Antibody variants against a Bacteroidota helix-turn-helix protein

The target is a helix-turn-helix protein from Bacteroidota, or possibly one domain of it: MEGRKLRCTQQVAILIRHLRRKKEYSQEYMAAHLDISQNAYSKLETGKIPMTIDRLCEVARILDIAPSDLLAEINADHHL

The starting antibody Fv, numbered sequentially along each chain, is: VH: QVQLVQSGAEVKKPGASVKVSCKASGYTFTDYNINWMRQAPGQGLEWMGWIHPLLRPTKYADKFQGRVTFTLDTSISTAYMELSRLRSDDTAVYYCARREIAGHPLDYWGQGTLVTVSS VL: DVVMTQSPLSLPVTLGQPASISCRSSQSFVGKYAQNLFHWYLQKPGQSPQLLIYKTSNRASGVPDRFSGSGSGTDFTLKISRVEAEDVGVYYCMQSLRAPYTFGQGTKLEIK

The two are predicted to dock like this:
Amino acid sequence: MEGRKLRCTQQVAILIRHLRRKKEYSQEYMAAHLDISQNAYSKLETGKIPMTIDRLCEVARILDIAPSDLLAEINADHHL
Amino acid sequence: QVQLVQSGAEVKKPGASVKVSCKASGYTFTDYNINWMRQAPGQGLEWMGWIHPLLRPTKYADKFQGRVTFTLDTSISTAYMELSRLRSDDTAVYYCARREIAGHPLDYWGQGTLVTVSS
Amino acid sequence: DVVMTQSPLSLPVTLGQPASISCRSSQSFVGKYAQNLFHWYLQKPGQSPQLLIYKTSNRASGVPDRFSGSGSGTDFTLKISRVEAEDVGVYYCMQSLRAPYTFGQGTKLEIK
Repeated sequence: MEGRKLRCTQQVAILIRHLRRKKEYSQEYMAAHLDISQNAYSKLETGKIPMTIDRLCEVARILDIAPSDLLAEINADHHL
Repeated sequence: QVQLVQSGAEVKKPGASVKVSCKASGYTFTDYNINWMRQAPGQGLEWMGWIHPLLRPTKYADKFQGRVTFTLDTSISTAYMELSRLRSDDTAVYYCARREIAGHPLDYWGQGTLVTVSS
Repeated sequence: DVVMTQSPLSLPVTLGQPASISCRSSQSFVGKYAQNLFHWYLQKPGQSPQLLIYKTSNRASGVPDRFSGSGSGTDFTLKISRVEAEDVGVYYCMQSLRAPYTFGQGTKLEIK
């Protein structure tokens, strides 16, 4: 039996952190390209603030991936 | 020199369980999820699901839900598939394969593990 | 489930001649990134499946340029411009459009 499910926001945050680190981008690099503070970016990567659709698309573009590829990795509907 | 090396062939009786291992080498284990497929003798390929090295939940094909469990041991770069309540129609070669996180193809496959279920 | 239907299922070919394998999906691959979700694998006799073509048209590392893939929507095609003896095996299409991910039934290519 599977354990506790993570919310979609938490799953996306984990993936974004992983992909950012794989590219060797700093949080400051990401924040600068999104035109936000590093603290605000850090909250996106920890899942502390919601990720808007527009923000997701911007992050995906910086990481050079399709937004749909990120969403394919998450498990949004296990409870349904 | 990417390799996925699976455990050896198994012979099981109906009702038993089997656990197949898949040891990865030559790459960063946490960059790829592990997918499991099977191929019954003379038949095509069937996807069973995947386990994500970064995210806690696994994805199981509905057909196997309740009978299959995927686990990882990242300290030894190894994935496991356990299938319970075996039936004769579970006789197949079982494969692991990797897929890059946020990527697409199953680019490297293990050598396969024959599991035979017979009375 | 998305059903992937291959044609033909048996493909005897004379060495040096072209070959073509079709794969039809029960669901249309729609959207900007949809072609990224379709792949071809080759299983040579006695071997594991190996990646042949990914994202509809990209050859995997080490795959010779006589192999090509194309398609969109529901219809995808793998072509071999000149069949060689080492091309013998079973070809599978695969979709990763939605879980459960599914393969075609396989096309067994043999030399006449």

Every structure and binding effect described here is a computed prediction, not a measurement.

What happens when heavy-chain Leu54, a CDR-H2 residue resting against target His18, becomes Ser?

Result: The mutation is predicted to be damaging, and the starting design remains the current lead. The variant cannot be placed reliably on the target. Small, polar serine probably fails to cover the surface that leucine does.

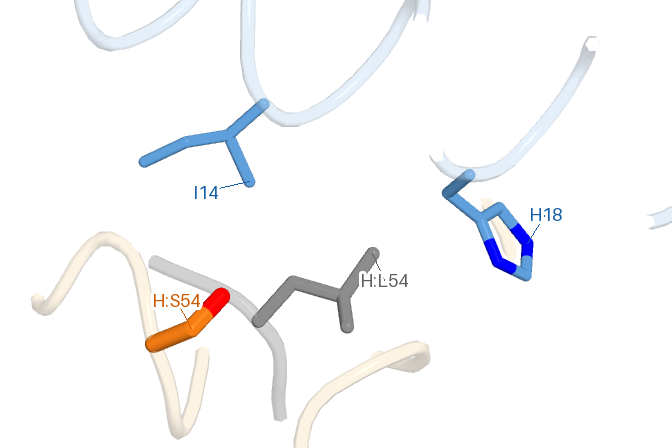
Heavy-chain Leu54 to Ser beside target Ile14 and His18, with the old side chain gray, the new one orange and target residues blue. In every panel, a dashed line is a polar contact in that particular model; some don't hold up in repeat predictions, and the text doesn't count them.

Heavy-chain Arg99 in CDR-H3 forms a salt bridge with target Glu73. What does Arg99 to Asp do?

Result: It is predicted to be severely damaging, so arginine stays. No dependable binding arrangement emerges, plausibly because an acid facing Glu73 turns attraction into repulsion.

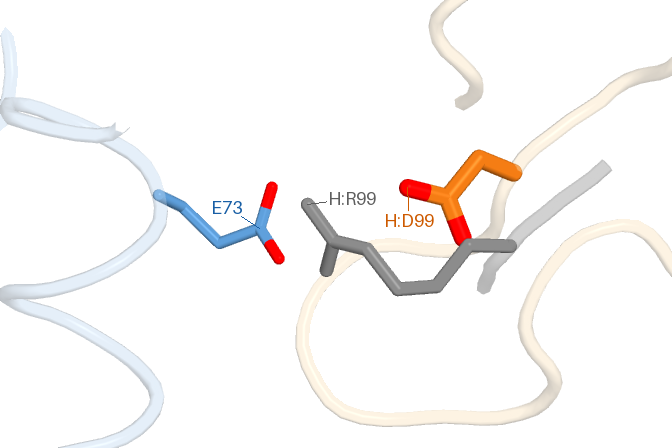
Heavy-chain Arg99 to Asp, with target Glu73.

How does heavy-chain Gly103 to Asp fare, at a CDR-H3 position that only grazes target Glu73?

Result: Predicted to be advantageous, this variant becomes the current lead. Aspartate also hardly reaches Glu73, so the contacts do not explain the gain. Replacing flexible glycine may steady the loop.

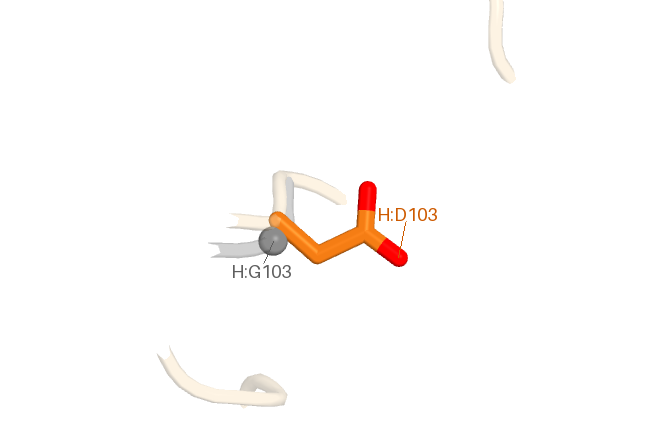
Heavy-chain Gly103 to Asp, with no target residue near enough to draw.

In CDR-L1, light-chain Tyr33 lies against target Ala66 and Pro67. What follows from Tyr33 to Leu?

Result: The change is predicted to be damaging and is dropped. Leucine still touches Ala66 but not Pro67, although that difference need not be the cause.

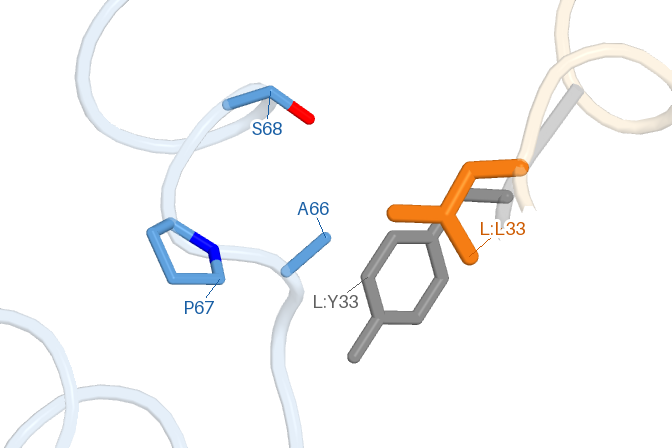
Light-chain Tyr33 to Leu, near target Ala66, Pro67 and Ser68.

Heavy-chain Pro57 in CDR-H2 just brushes target Gln11 and Asn75. What about Pro57 to Asn?

Result: The mutation is predicted to be advantageous and joins Asp103 in the current lead. Asparagine hydrogen-bonds to target Gln11 and the Glu73 backbone, and rests against Asn75. Its amide probably suits this polar patch because it can donate hydrogen bonds, which proline cannot. Elsewhere, heavy-chain Leu54 gains contact with target Ile14, and heavy-chain Ile101 with target His18. Heavy-chain Asp31 loses its hydrogen bond to His18, while its contact with target Lys22 becomes a salt bridge.

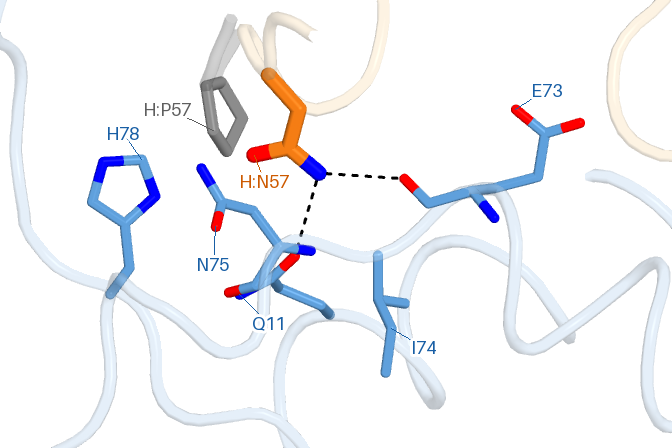
Heavy-chain Pro57 to Asn, among target Gln11, Glu73 and Asn75.

Light-chain Asn36 in CDR-L1 has no lasting contact with the target. What is the effect of Asn36 to Arg?

Result: Arginine is predicted to be tolerated, leaving the current lead unchanged. It hydrogen-bonds to target Ser68 and forms a salt bridge with target Asp69. Meanwhile, target Lys22 gains contact with heavy-chain Glu100 but loses its salt bridge to heavy-chain Asp31, so gains and losses may cancel.

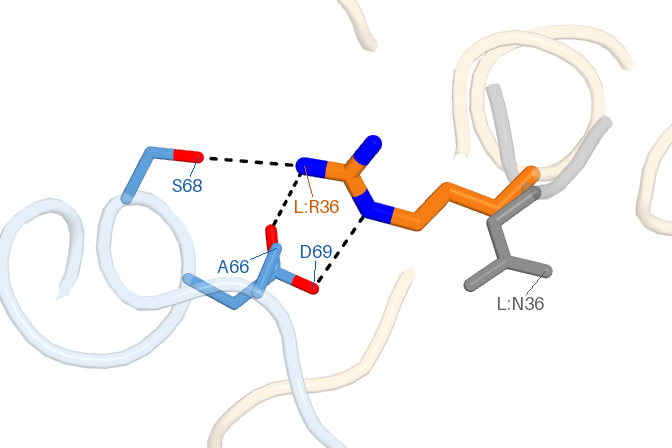
Light-chain Asn36 to Arg, with target Ala66, Ser68 and Asp69.

Heavy-chain Leu55 in CDR-H2 nestles among target Gln11, Ile14, Glu73 and Ile74. How does Leu55 to Asp compare?

Result: This mutation is predicted to be highly damaging and is set aside. The variant's position on the target is uncertain. Burying a negative charge beside isoleucines and a glutamate is likely costly.

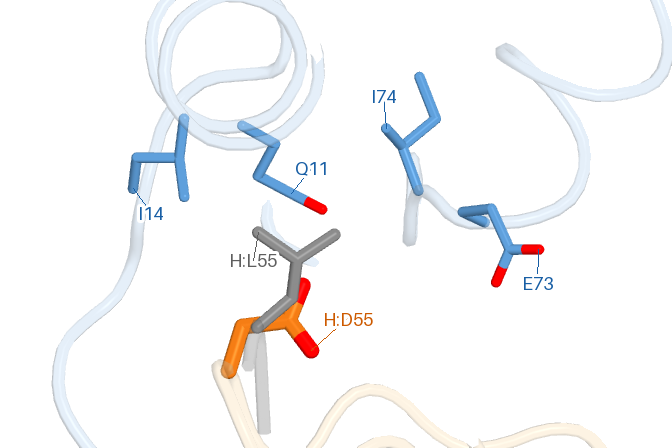
Heavy-chain Leu55 to Asp, laid onto the earlier design's pose, with target Gln11, Ile14, Glu73 and Ile74.

Also in CDR-H2, heavy-chain His52 both touches and hydrogen-bonds to target Glu73. What comes of His52 to Leu?

Result: Leucine is predicted to be advantageous and is carried forward with Asn57 and Asp103. It stays against Glu73 without the hydrogen bond. Heavy-chain Ala102 gains contact with target Asp69, while heavy-chain Asp31 loses its salt bridge to target Lys22. The contacts give no clear explanation, though shape may matter more here than hydrogen bonding.

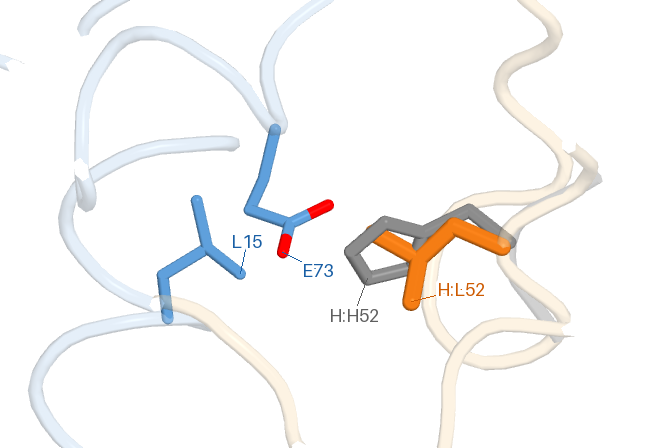
Heavy-chain His52 to Leu, beside target Leu15 and Glu73.

What does heavy-chain Arg99 to Gly do, given arginine's salt bridge with target Glu73?

Result: The mutation is predicted to be very damaging and is not kept. Glycine makes no consistent target contact. Heavy-chain His104 switches its hydrogen bond from target Asp69 to Glu73, and heavy-chain Leu52 and Ala102 lose their packing against target Glu73 and Leu19, respectively. Asp69 now touches light-chain Leu37 and sits near the like charge of heavy-chain Asp103. Together with the aspartate trial, this suggests that arginine's salt bridge organizes the surrounding interface.

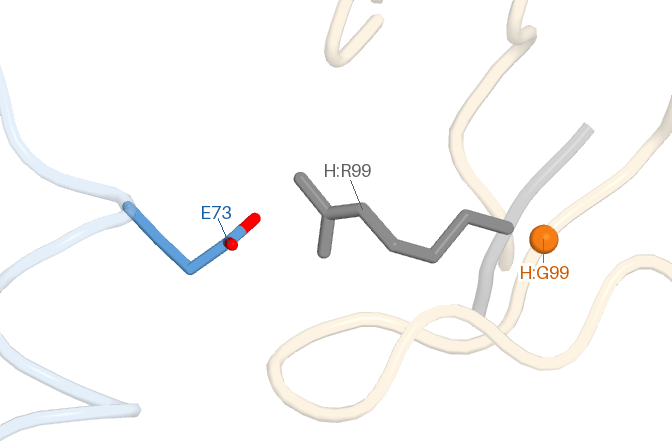
Heavy-chain Arg99 to Gly, with target Glu73.

Heavy-chain Ala102 in CDR-H3 touches target Leu19 and Asp69, and its backbone hydrogen-bonds to Glu73. How does Ala102 to Phe fare?

Result: Phenylalanine is predicted to be severely damaging, so alanine stays. The backbone bond survives, and the ring meets target Leu15, Leu19, Leu70 and Glu73. However, Glu73 loses a hydrogen bond from heavy-chain Asn33 and contact with heavy-chain Leu52, while heavy-chain Asp31 trades packing for a hydrogen bond at target His18. The bulky ring probably pushes its neighbors out of place.

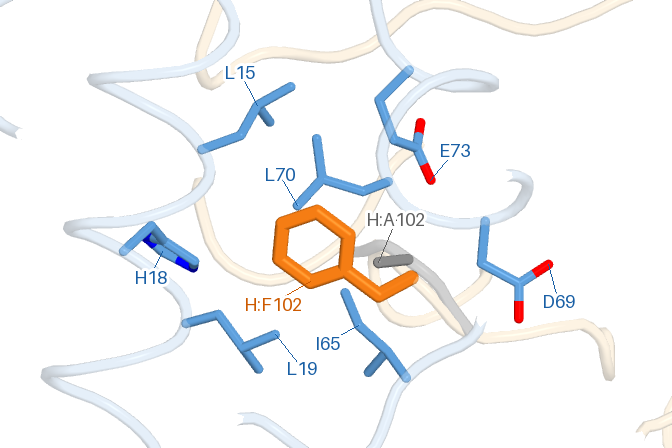
Heavy-chain Ala102 to Phe, among target Leu15, Leu19, Asp69, Leu70 and Glu73.

In the current lead, light-chain Tyr33 lies against target Ile65 and Ala66 and hydrogen-bonds to the Ile65 backbone. What about Tyr33 to Phe?

Result: The swap is predicted to be neutral, and the current lead stands. Phenylalanine keeps the packing without the hydrogen bond, suggesting that the hydroxyl adds little.

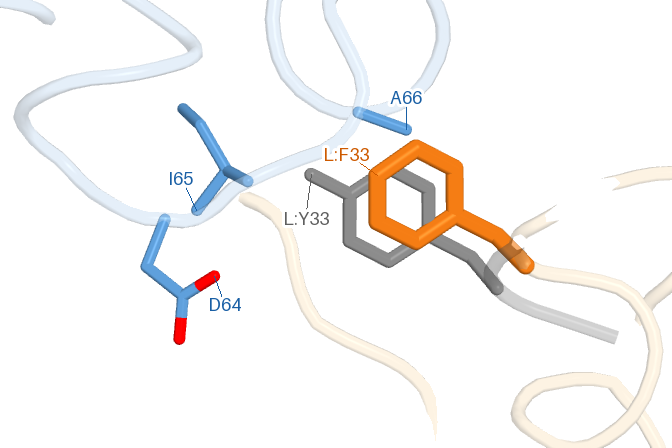
Light-chain Tyr33 to Phe, near target Asp64, Ile65 and Ala66.

Heavy-chain Asp31 in CDR-H1 leans on target His18. What happens with Asp31 to Glu?

Result: Glutamate is predicted to be tolerated, but is not adopted. It also touches His18, so the site seems to accept an acid of either length.

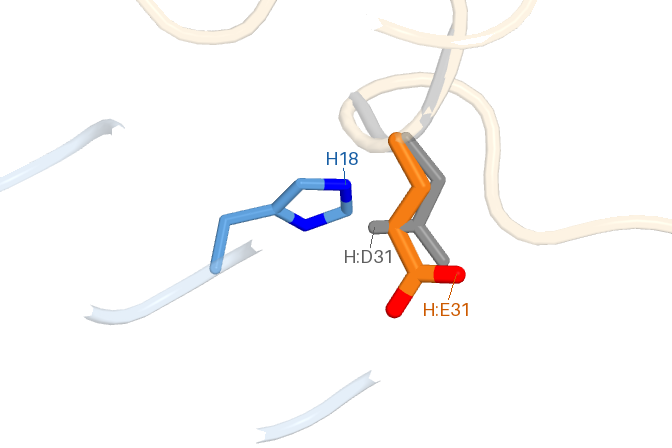
Heavy-chain Asp31 to Glu, beside target His18.

What does heavy-chain Ala102 to Val do, where alanine meets target Leu19 and Asp69 and bonds through its backbone to Glu73?

Result: Predicted binding is about the same, so alanine remains. Valine keeps those contacts and adds target Ile65 and Leu70, while heavy-chain Asn33 loses its hydrogen bond to Glu73. There appears to be room for valine, though not for phenylalanine.

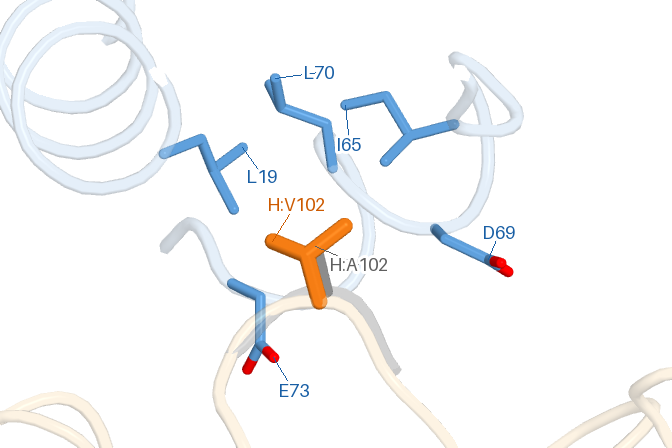
Heavy-chain Ala102 to Val, among target Leu19, Ile65, Asp69, Leu70 and Glu73.

How does light-chain Tyr33 to Arg fare, replacing the ring beside target Ile65 and Ala66?

Result: The mutation is predicted to be tolerated without displacing the current lead. Arginine keeps the packing and forms a salt bridge with target Asp64, which may merely substitute for tyrosine's hydrogen bond to the Ile65 backbone.

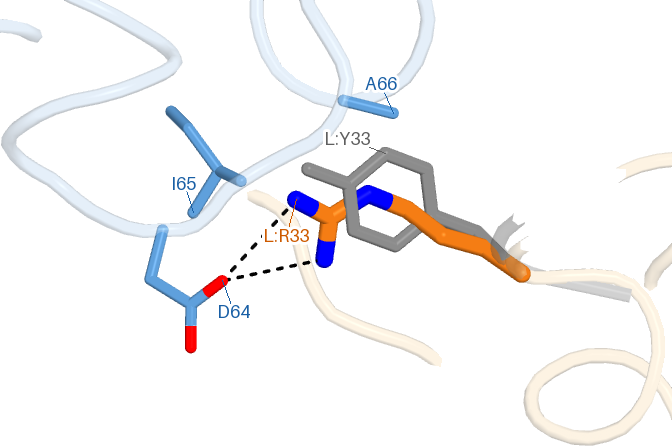
Light-chain Tyr33 to Arg, with target Asp64, Ile65 and Ala66.

What follows from heavy-chain Asp31 to Gln, where aspartate touches target His18?

Result: Glutamine is predicted to be highly damaging and is discarded. It holds no stable target contact, and the antibody shifts on the target. Since similarly sized glutamate is tolerated, the negative charge probably matters, perhaps through attraction to nearby target Lys22.

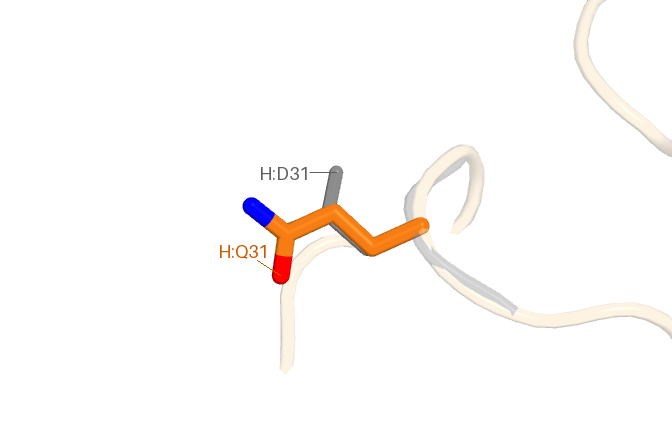
Heavy-chain Asp31 to Gln, with the earlier binder laid onto the variant's pose and no target residue near enough to draw.

Heavy-chain Leu55 now sits against target Gln11, Ile14 and Leu15. What is the effect of Leu55 to Tyr?

Result: Leucine stays, as tyrosine is predicted to be damaging. It keeps those contacts, reaches target Leu6 and hydrogen-bonds to the target's Glu73 backbone. But heavy-chain Asn57 moves its hydrogen bond from target Gln11 to Asn75, and heavy-chain Leu52 leaves Glu73. The larger side chain may disturb more than it adds.

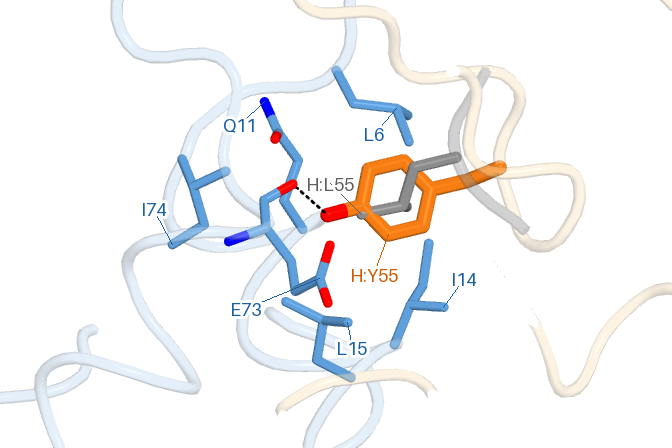
Heavy-chain Leu55 to Tyr, among target Leu6, Gln11, Ile14, Leu15 and Glu73.

What does light-chain Tyr33 to Asn do, where tyrosine touches target Ile65 and Ala66 and bonds to the Ile65 backbone?

Result: It is predicted to be tolerated, and the current lead holds. Asparagine only skims Ala66, so close packing here seems dispensable. The contacts do not explain why leucine, tried in an earlier lead, fares worse.

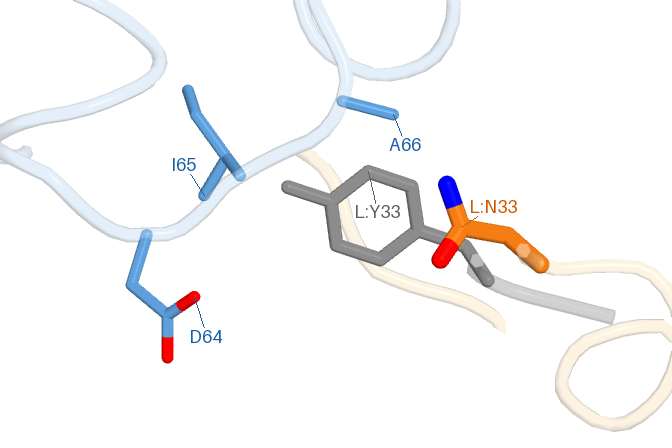
Light-chain Tyr33 to Asn, near target Asp64, Ile65 and Ala66.

The best design overall combines heavy-chain His52 to Leu, Pro57 to Asn and Gly103 to Asp. It ranks far above the start in the predictions, with a confidently modelled interface: VH: QVQLVQSGAEVKKPGASVKVSCKASGYTFTDYNINWMRQAPGQGLEWMGWILPLLRNTKYADKFQGRVTFTLDTSISTAYMELSRLRSDDTAVYYCARREIADHPLDYWGQGTLVTVSS VL: DVVMTQSPLSLPVTLGQPASISCRSSQSFVGKYAQNLFHWYLQKPGQSPQLLIYKTSNRASGVPDRFSGSGSGTDFTLKISRVEAEDVGVYYCMQSLRAPYTFGQGTKLEIK

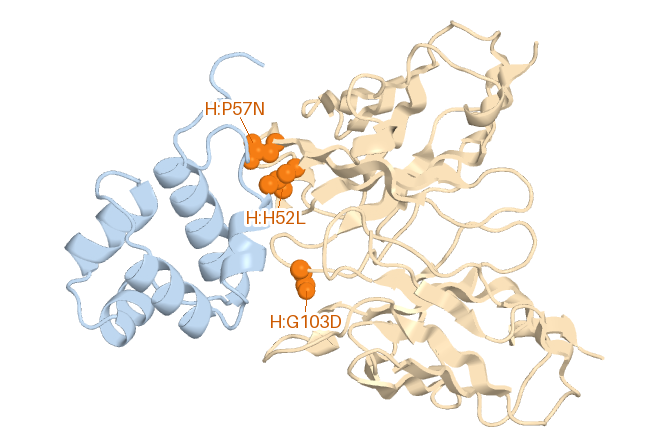
The whole final complex, with the target pale blue, the binder pale orange and side chains that differ from the start as orange spheres.

The predictions favor a binder whose heavy chain surrounds target Glu73, with Arg99 supplying a salt bridge, Asn33 and the Ala102 backbone supplying hydrogen bonds, and Leu52 alongside. They favor leucines at heavy-chain 54 and 55 against the target helix bearing Ile14, Leu15 and His18, and a hydrogen-bonding asparagine at heavy-chain 57. The heavy chain also does best with an acid at 31, a small side chain at 102 and aspartate over glycine at 103. Heavy-chain Glu100 and His104 engage target Lys22 and Asp69, though no trial varies them. Light-chain 33 is more permissive, accepting aromatic, basic or amide side chains.

The predictions disfavor leucine at that light-chain position. In the heavy chain, they disfavor removing the charge at 99 or 31, putting small polar or acidic residues in place of Leu54 or Leu55, and fitting aromatic rings at 55 or 102, even when those rings touch more of the target.